# Fitting a helical minibinder to a RING-type E3 ubiquitin transferase

The surface this binder covers is one long helical face near the N-terminus of the target, a RING-type E3 ubiquitin transferase sequence from *Cuscuta campestris*. Aromatic side chains cluster toward one end of the face, and aliphatic side chains flanked by lysines occupy the other. The binder is a 79-residue pair of helices.

Target sequence: MKEKLVEQAEAYQGLFAKHEGLLKSAKESNEQAKWKIAELAEKAGQTGQLEEENAQLRAEMERERSDRVVHAVAWAAQTREVCCPGTS

Starting binder: SKIDKLREILEEIGETNQELSKIYSEIFKLFQSGLSGKISEEEVQKKFKELEKKRIKSIKKNSKLNKLLNSLIKKIESQ

The predicted pose of the binder on its target:
Amino acid sequence: MKEKLVEQAEAYQGLFAKHEGLLKSAKESNEQAKWKIAELAEKAGQTGQLEEENAQLRAEMERERSDRVVHAVAWAAQTREVCCPGTS
Amino acid sequence: SKIDKLREILEEIGETNQELSKIYSEIFKLFQSGLSGKISEEEVQKKFKELEKKRIKSIKKNSKLNKLLNSLIKKIESQ
């Protein structure tokens, strides 16, 4: 009677060791997945910001289509170009 | 949203891992009780069969959740 329990306890020790290794791997994969999801969320937020900026630029261009200075205003609105002296 | 779905799947994976750890602790306590004579071997085997069923079910659930997570990530990355 006790011999069967001892055999099962020994089998459990082997099963536990295997599971402990799998849990360690799962925790590492979980951390990697957290970083991946954060990356995807950041990209989704950047896309939303770009879409909002595009809508604002289009609204500005529609106001300026009736104005003769559309080109100068449109280029001044660009954020990646530095054209003003005395700015960093 | 798809990002919220990813977070829900990952949370469920974490909960399933916690349940697996609890099942292994219960199996350990069960065998200790049997070896100390607190419960009969027949009762140990009955409860062990129930715990083993839960363990296998949790492992299968975890496999399904990981497949869903990876599939959804690939779908989002392809957009």

The binder's first helix runs antiparallel to this face, from the target's Ala41 past Tyr12 to Lys2, while the second adds contacts at both ends. All structures and binding outcomes here are computed, and none has been measured. Each design is compared with the parent sequence, meaning the best one so far.

## Design 1: E11N

E11N is predicted to be binding-neutral. Neither glutamate nor asparagine at this first-helix position keeps a steady contact with the target, so the charge appears dispensable. The parent sequence stays.

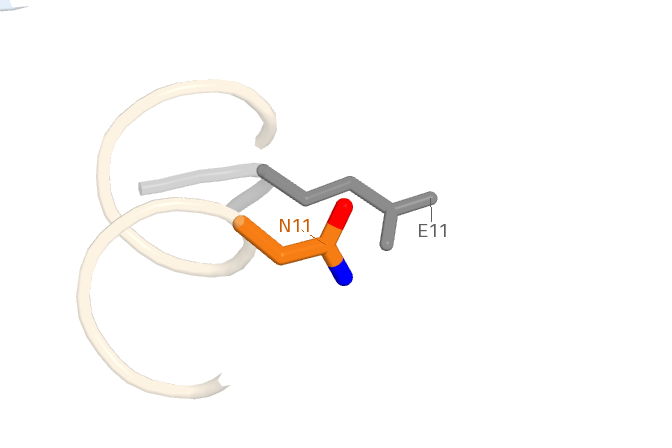
E11N, with no target residue near enough to draw; in the close-ups, old side chains are gray, new ones orange and target residues blue. Throughout, dashed lines are the polar contacts of just the one model drawn; a bond that most other predictions lack is treated as absent in the text.

## Design 2: R7W

With R7W, the modelled interaction is undisturbed. The binder's Arg7, in the first helix, only grazes the target's Ile37 and Ala41, whereas tryptophan lies against Lys34 and Ile37. The fuller contact brings no evident benefit, and the swap is not kept.

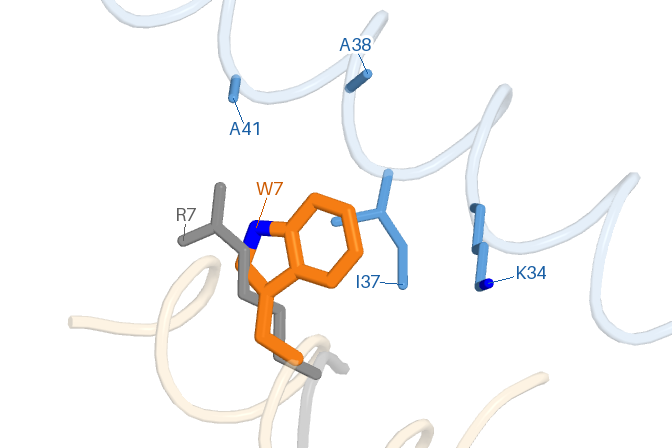
R7W beside the target's Lys34, Ile37, Ala38 and Ala41.

## Design 3: L6K

If L6K is engineered into this binder, the target is expected to find it a looser partner. The binder's Leu6 rests on the target's Ile37, and with lysine there the complex cannot be modelled with confidence. A charge probably suits this hydrophobic contact poorly, so leucine stays.

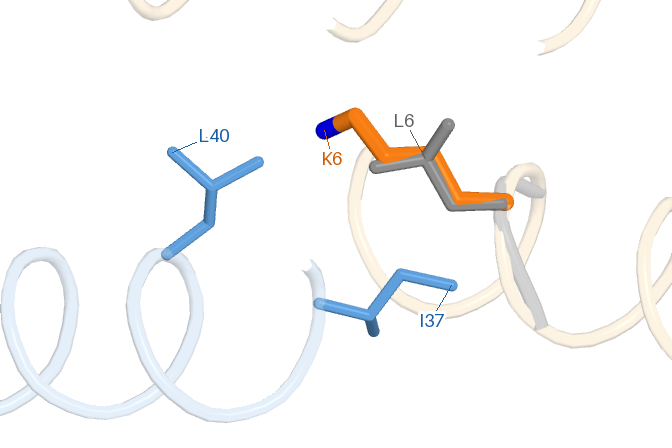
L6K, laid onto the parent's pose, near the target's Ile37 and Leu40.

## Design 4: I3A

The binder bearing I3A is predicted to engage the target less tightly than the parent sequence does. Ile3, at the start of the first helix, covers the target's Leu40 and Ala41. The variant has no reliable docked arrangement, but a methyl group is plausibly too short to do the same job. Ile3 is retained.

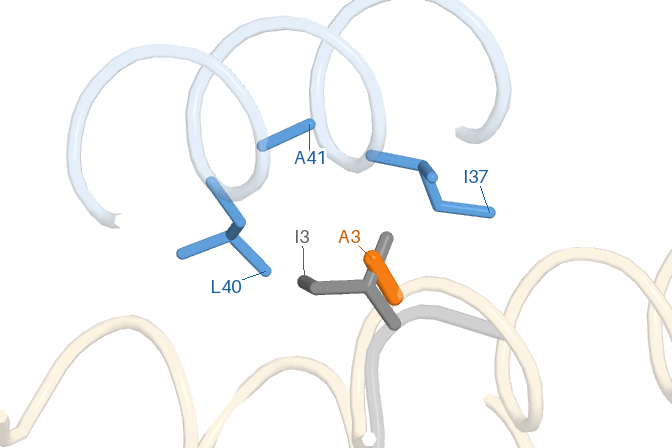
I3A, laid onto the parent's pose, near the target's Ile37, Leu40 and Ala41.

## Design 5: E77W

For E77W, the predicted binding outlook is negative. Glu77, near the end of the binder's second helix, lies against the target's Lys36 and forms a salt bridge with it. Tryptophan removes the charge and adds bulk. Either could matter, but the variant's placement is too uncertain to tell, and the swap is dropped.

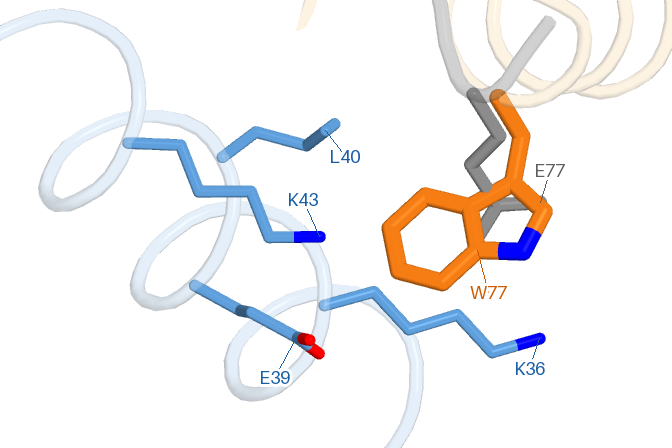
E77W with the target's Lys36, Glu39, Leu40 and Lys43.

## Design 6: G14I

Computed engagement of the target by the G14I variant intensifies. Gly14, within the binder's first helix, has no steady contact, and isoleucine just reaches the target's Asn30 and Lys34. So light a touch hardly explains the gain; replacing a flexible glycine may also steady the helix. This becomes the parent sequence.

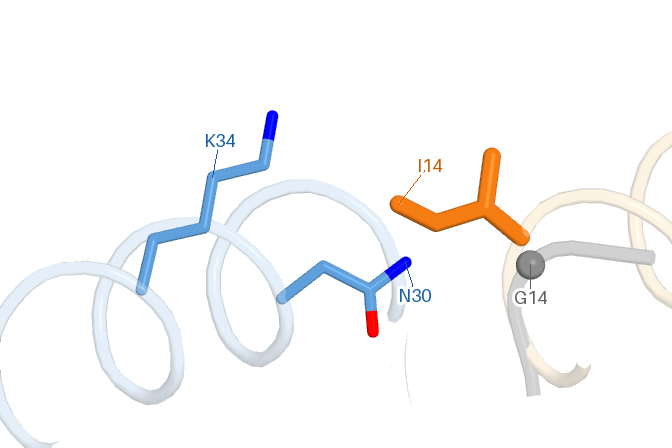
G14I opposite the target's Asn30 and Lys34.

## Design 7: L20I/Y24F/I76L

L20I/Y24F/I76L is a predicted gain for binding. In the binder's first helix, Ile20 keeps leucine's contact with the target's His19. Phe24 meets the target's Leu15, Phe16 and His19, as the parent's tyrosine does, and also Tyr12. In the second helix, Leu76 takes over the contact with the target's Leu40.

Elsewhere, the binder's Ser21 gains a hydrogen bond to His19, and its Phe28 settles against Tyr12 and Phe16. The binder's Leu35 loses the target's Val6, and Glu77 loses its hold on Lys36. A closer fit around the aromatic patch may outweigh these losses, though no single swap can be credited. All three are carried forward.

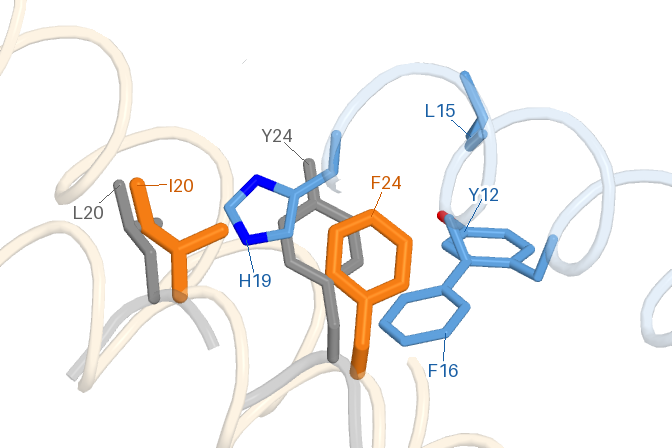
Y24F and L20I against the target's Tyr12, Leu15, Phe16 and His19.

## Design 8: R7K

R7K leaves the predicted interaction undisturbed. Lysine keeps the positive charge and leans on the target's Ile37, which arginine only brushes. The bridge from the binder's Glu77 to the target's Lys36 also reappears, without evident benefit. Arg7 stays.

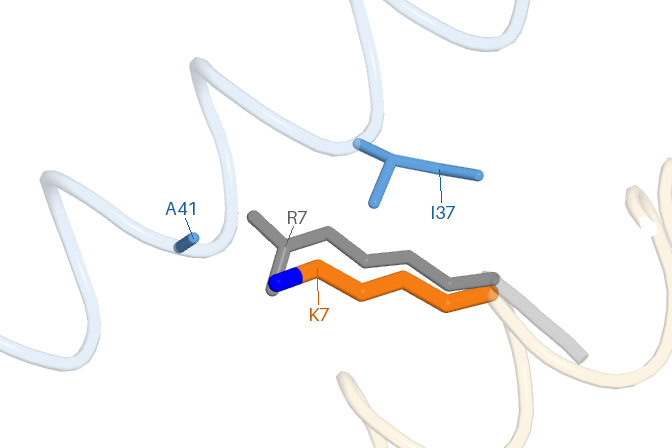
R7K near the target's Ile37 and Ala41.

## Design 9: F31Y

Given F31Y, the target is expected to find the binder an unchanged partner. Phe31, late in the first helix, contacts the target's Gln8, Ala9 and Tyr12. Tyrosine keeps Gln8 and Ala9 but trades Tyr12 for Leu5, and the binder's Glu77 again bridges to Lys36. Either ring seems to serve, and the parent sequence stands.

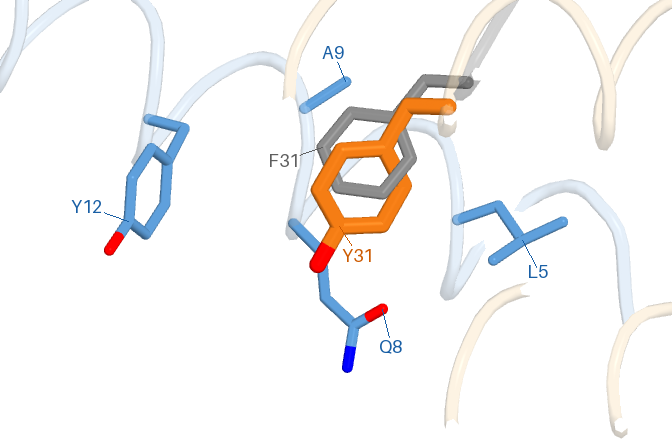
F31Y among the target's Leu5, Gln8, Ala9 and Tyr12.

## Design 10: L10G/L76I/E77S

The binder bearing L10G/L76I/E77S is modelled as engaging the target less tightly than its parent. The binder's Leu10 spans the target's Asn30, Ala33, Lys34 and Ile37, whereas glycine only skims Asn30. Ile76 loses leucine's contact with Leu40, and Ser77 gives up glutamate's faint contacts with Lys36 and Leu40.

The binder's Ile3 shifts from Leu40 to Ile37, and its Ile14 settles against Lys27 and Asn30. Removing the leucine side chain at position 10 is a plausible cause of the loss, but the swaps are not separated. None is kept.

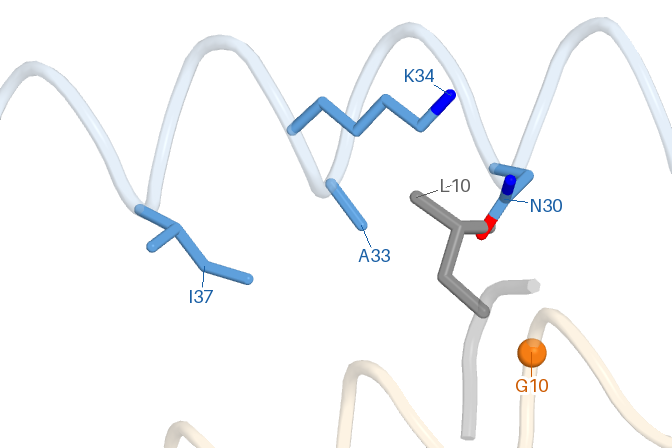
L10G facing the target's Asn30, Ala33, Lys34 and Ile37.

## Design 11: S21T

The computed outlook for S21T is positive. Serine and threonine at this first-helix position both hydrogen-bond to the target's His19, so the contacts do not explain the gain. The extra methyl group may help hold the hydroxyl in place. Thr21 joins the parent sequence.

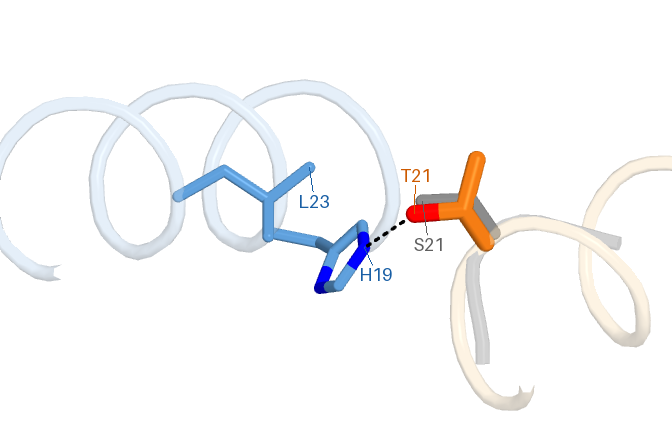
S21T beside the target's His19 and Leu23.

## Design 12: K54Q

Predicted engagement by the K54Q variant persists unchanged. Neither side chain at this second-helix position makes steady contact with the target, which probably explains why the charge matters little. Lys54 remains.

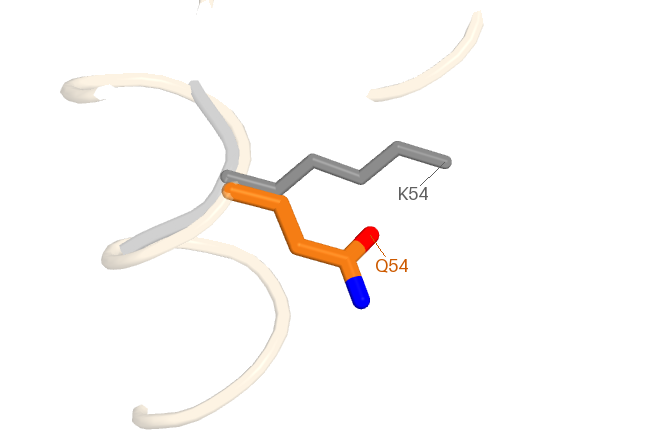
K54Q, with no target residue close enough to show.

## Design 13: R7K

R7K, now in the Thr21 background, is computed to be binding-neutral. Lysine again replaces arginine's glancing contacts with a firmer one to the target's Ile37. As with tryptophan, more contact from position 7 brings no advantage, and the parent is unchanged.

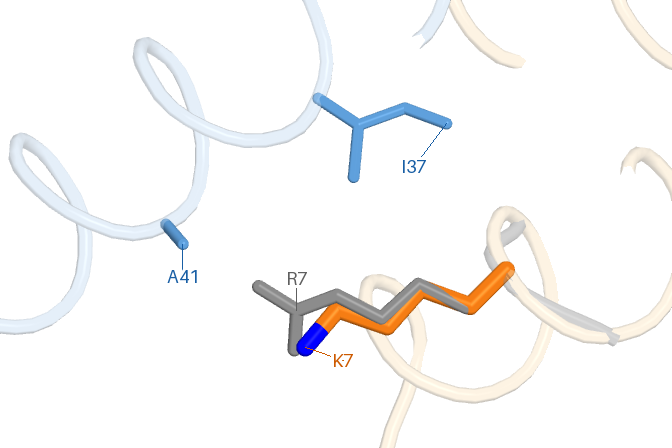
R7K in the Thr21 background, near the target's Ile37 and Ala41.

## Design 14: R55V/L76F/E77D

Due to R55V/L76F/E77D, the predicted interaction is severely undermined. All three swaps lie in the binder's second helix. Arg55 in the parent rests against the target's Tyr12, and the shorter valine loses that contact. Phe76 only grazes the target's Leu40, where leucine sits snugly.

Asp77 keeps the salt bridge and lies against the target's Lys36, and the binder's Leu10 picks up Ile37. Weaker packing at both ends of the face could explain the large loss, though the blame cannot be apportioned. The set is discarded.

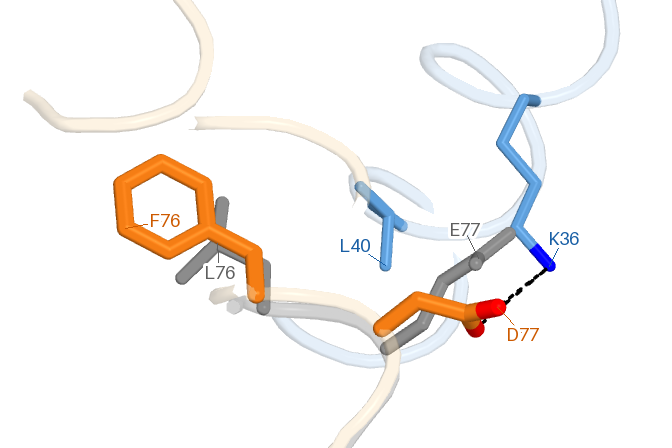
E77D and L76F beside the target's Lys36 and Leu40.

## Design 15: S25K

With S25K in the binder, the target is predicted to find it an unchanged partner. Although position 25 neighbours the binder's Phe24, neither serine nor lysine there holds a contact with the target. The swap is not adopted.

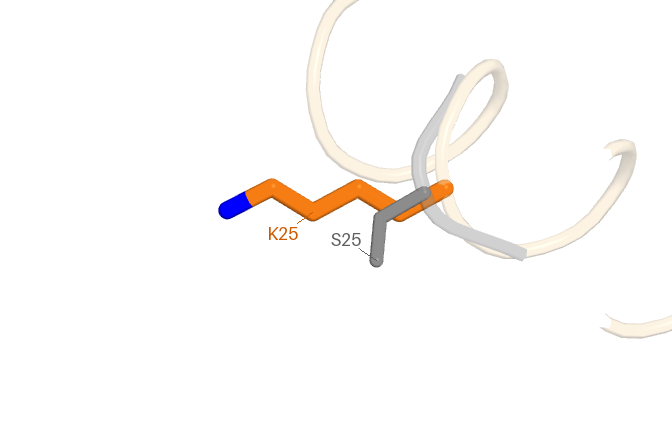
S25K, with no target residue within drawing range.

## Design 16: E19D/Q32A/V44A

The binder bearing E19D/Q32A/V44A is expected to engage the target about as tightly as the parent sequence does. Positions 19 and 32 in the first helix have no steady target contact before or after. In the second helix, Val44 rests on the target's Leu5, which alanine scarcely reaches. The binder's Phe31 picks up Leu5 and its Gln45 meets Lys4, perhaps compensating. The parent sequence is retained.

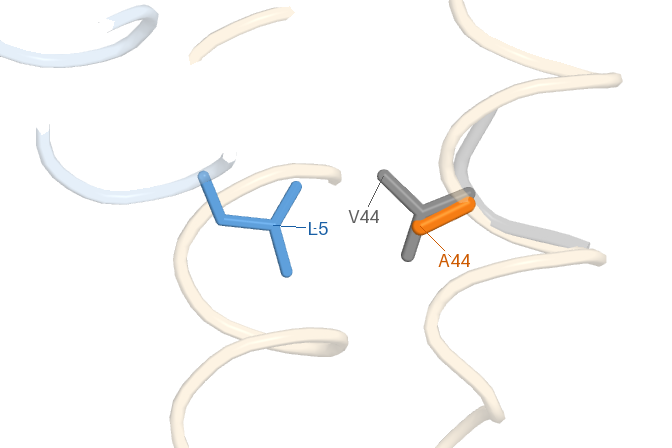
V44A next to the target's Leu5.

## What this target wants from a binder

The best sequence is design 11, which carries G14I/L20I/S21T/Y24F/I76L. It is predicted to bind far better than the starting binder, with a confidently modelled interface.

Final binder: SKIDKLREILEEIIETNQEITKIFSEIFKLFQSGLSGKISEEEVQKKFKELEKKRIKSIKKNSKLNKLLNSLIKKLESQ

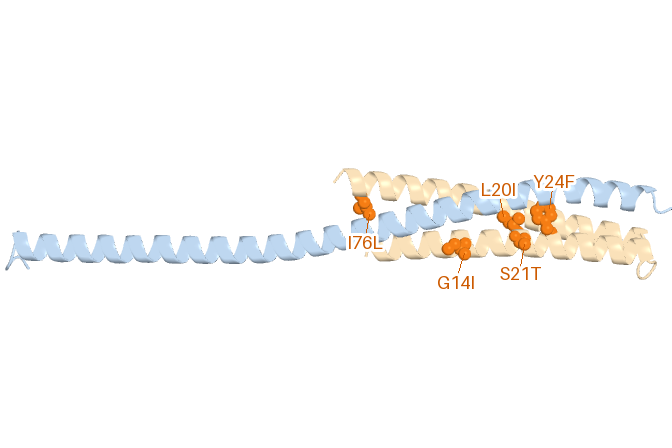
The final complex, with the target pale blue, the binder pale orange and side chains that differ from the start as orange spheres.

At the target's Ile37, Leu40 and Ala41, the predictions favor substantial aliphatic side chains, with the clearest evidence for the binder's Ile3 and Leu6. Leu10 and Leu76 also contact this end of the face, though their support comes only from combined swaps. The binder's Glu77 pairs with the target's Lys36, but that bridge comes and goes without tracking the outcome.

In the middle, the predictions favor isoleucine over glycine at binder position 14 and threonine over serine at 21, where a hydroxyl meets the target's His19 alongside the binder's Ile20. Around the target's Tyr12 and Phe16, the favored design presents a nonpolar surface made of Phe24, Ile27, Phe28 and Phe31, with tyrosine tolerated at 31. From the second helix, Phe48 and Arg55 flank Tyr12 and Glu52 hydrogen-bonds to it.

The models argue against shrinking Ile3, putting lysine at 6 or tryptophan at 77, and against the combinations that strip Leu10 or Arg55 while also altering 76 and 77. Binder positions 7, 11, 25 and 54, and jointly 19, 32 and 44, tolerate the swaps tried but show no predicted gain from them.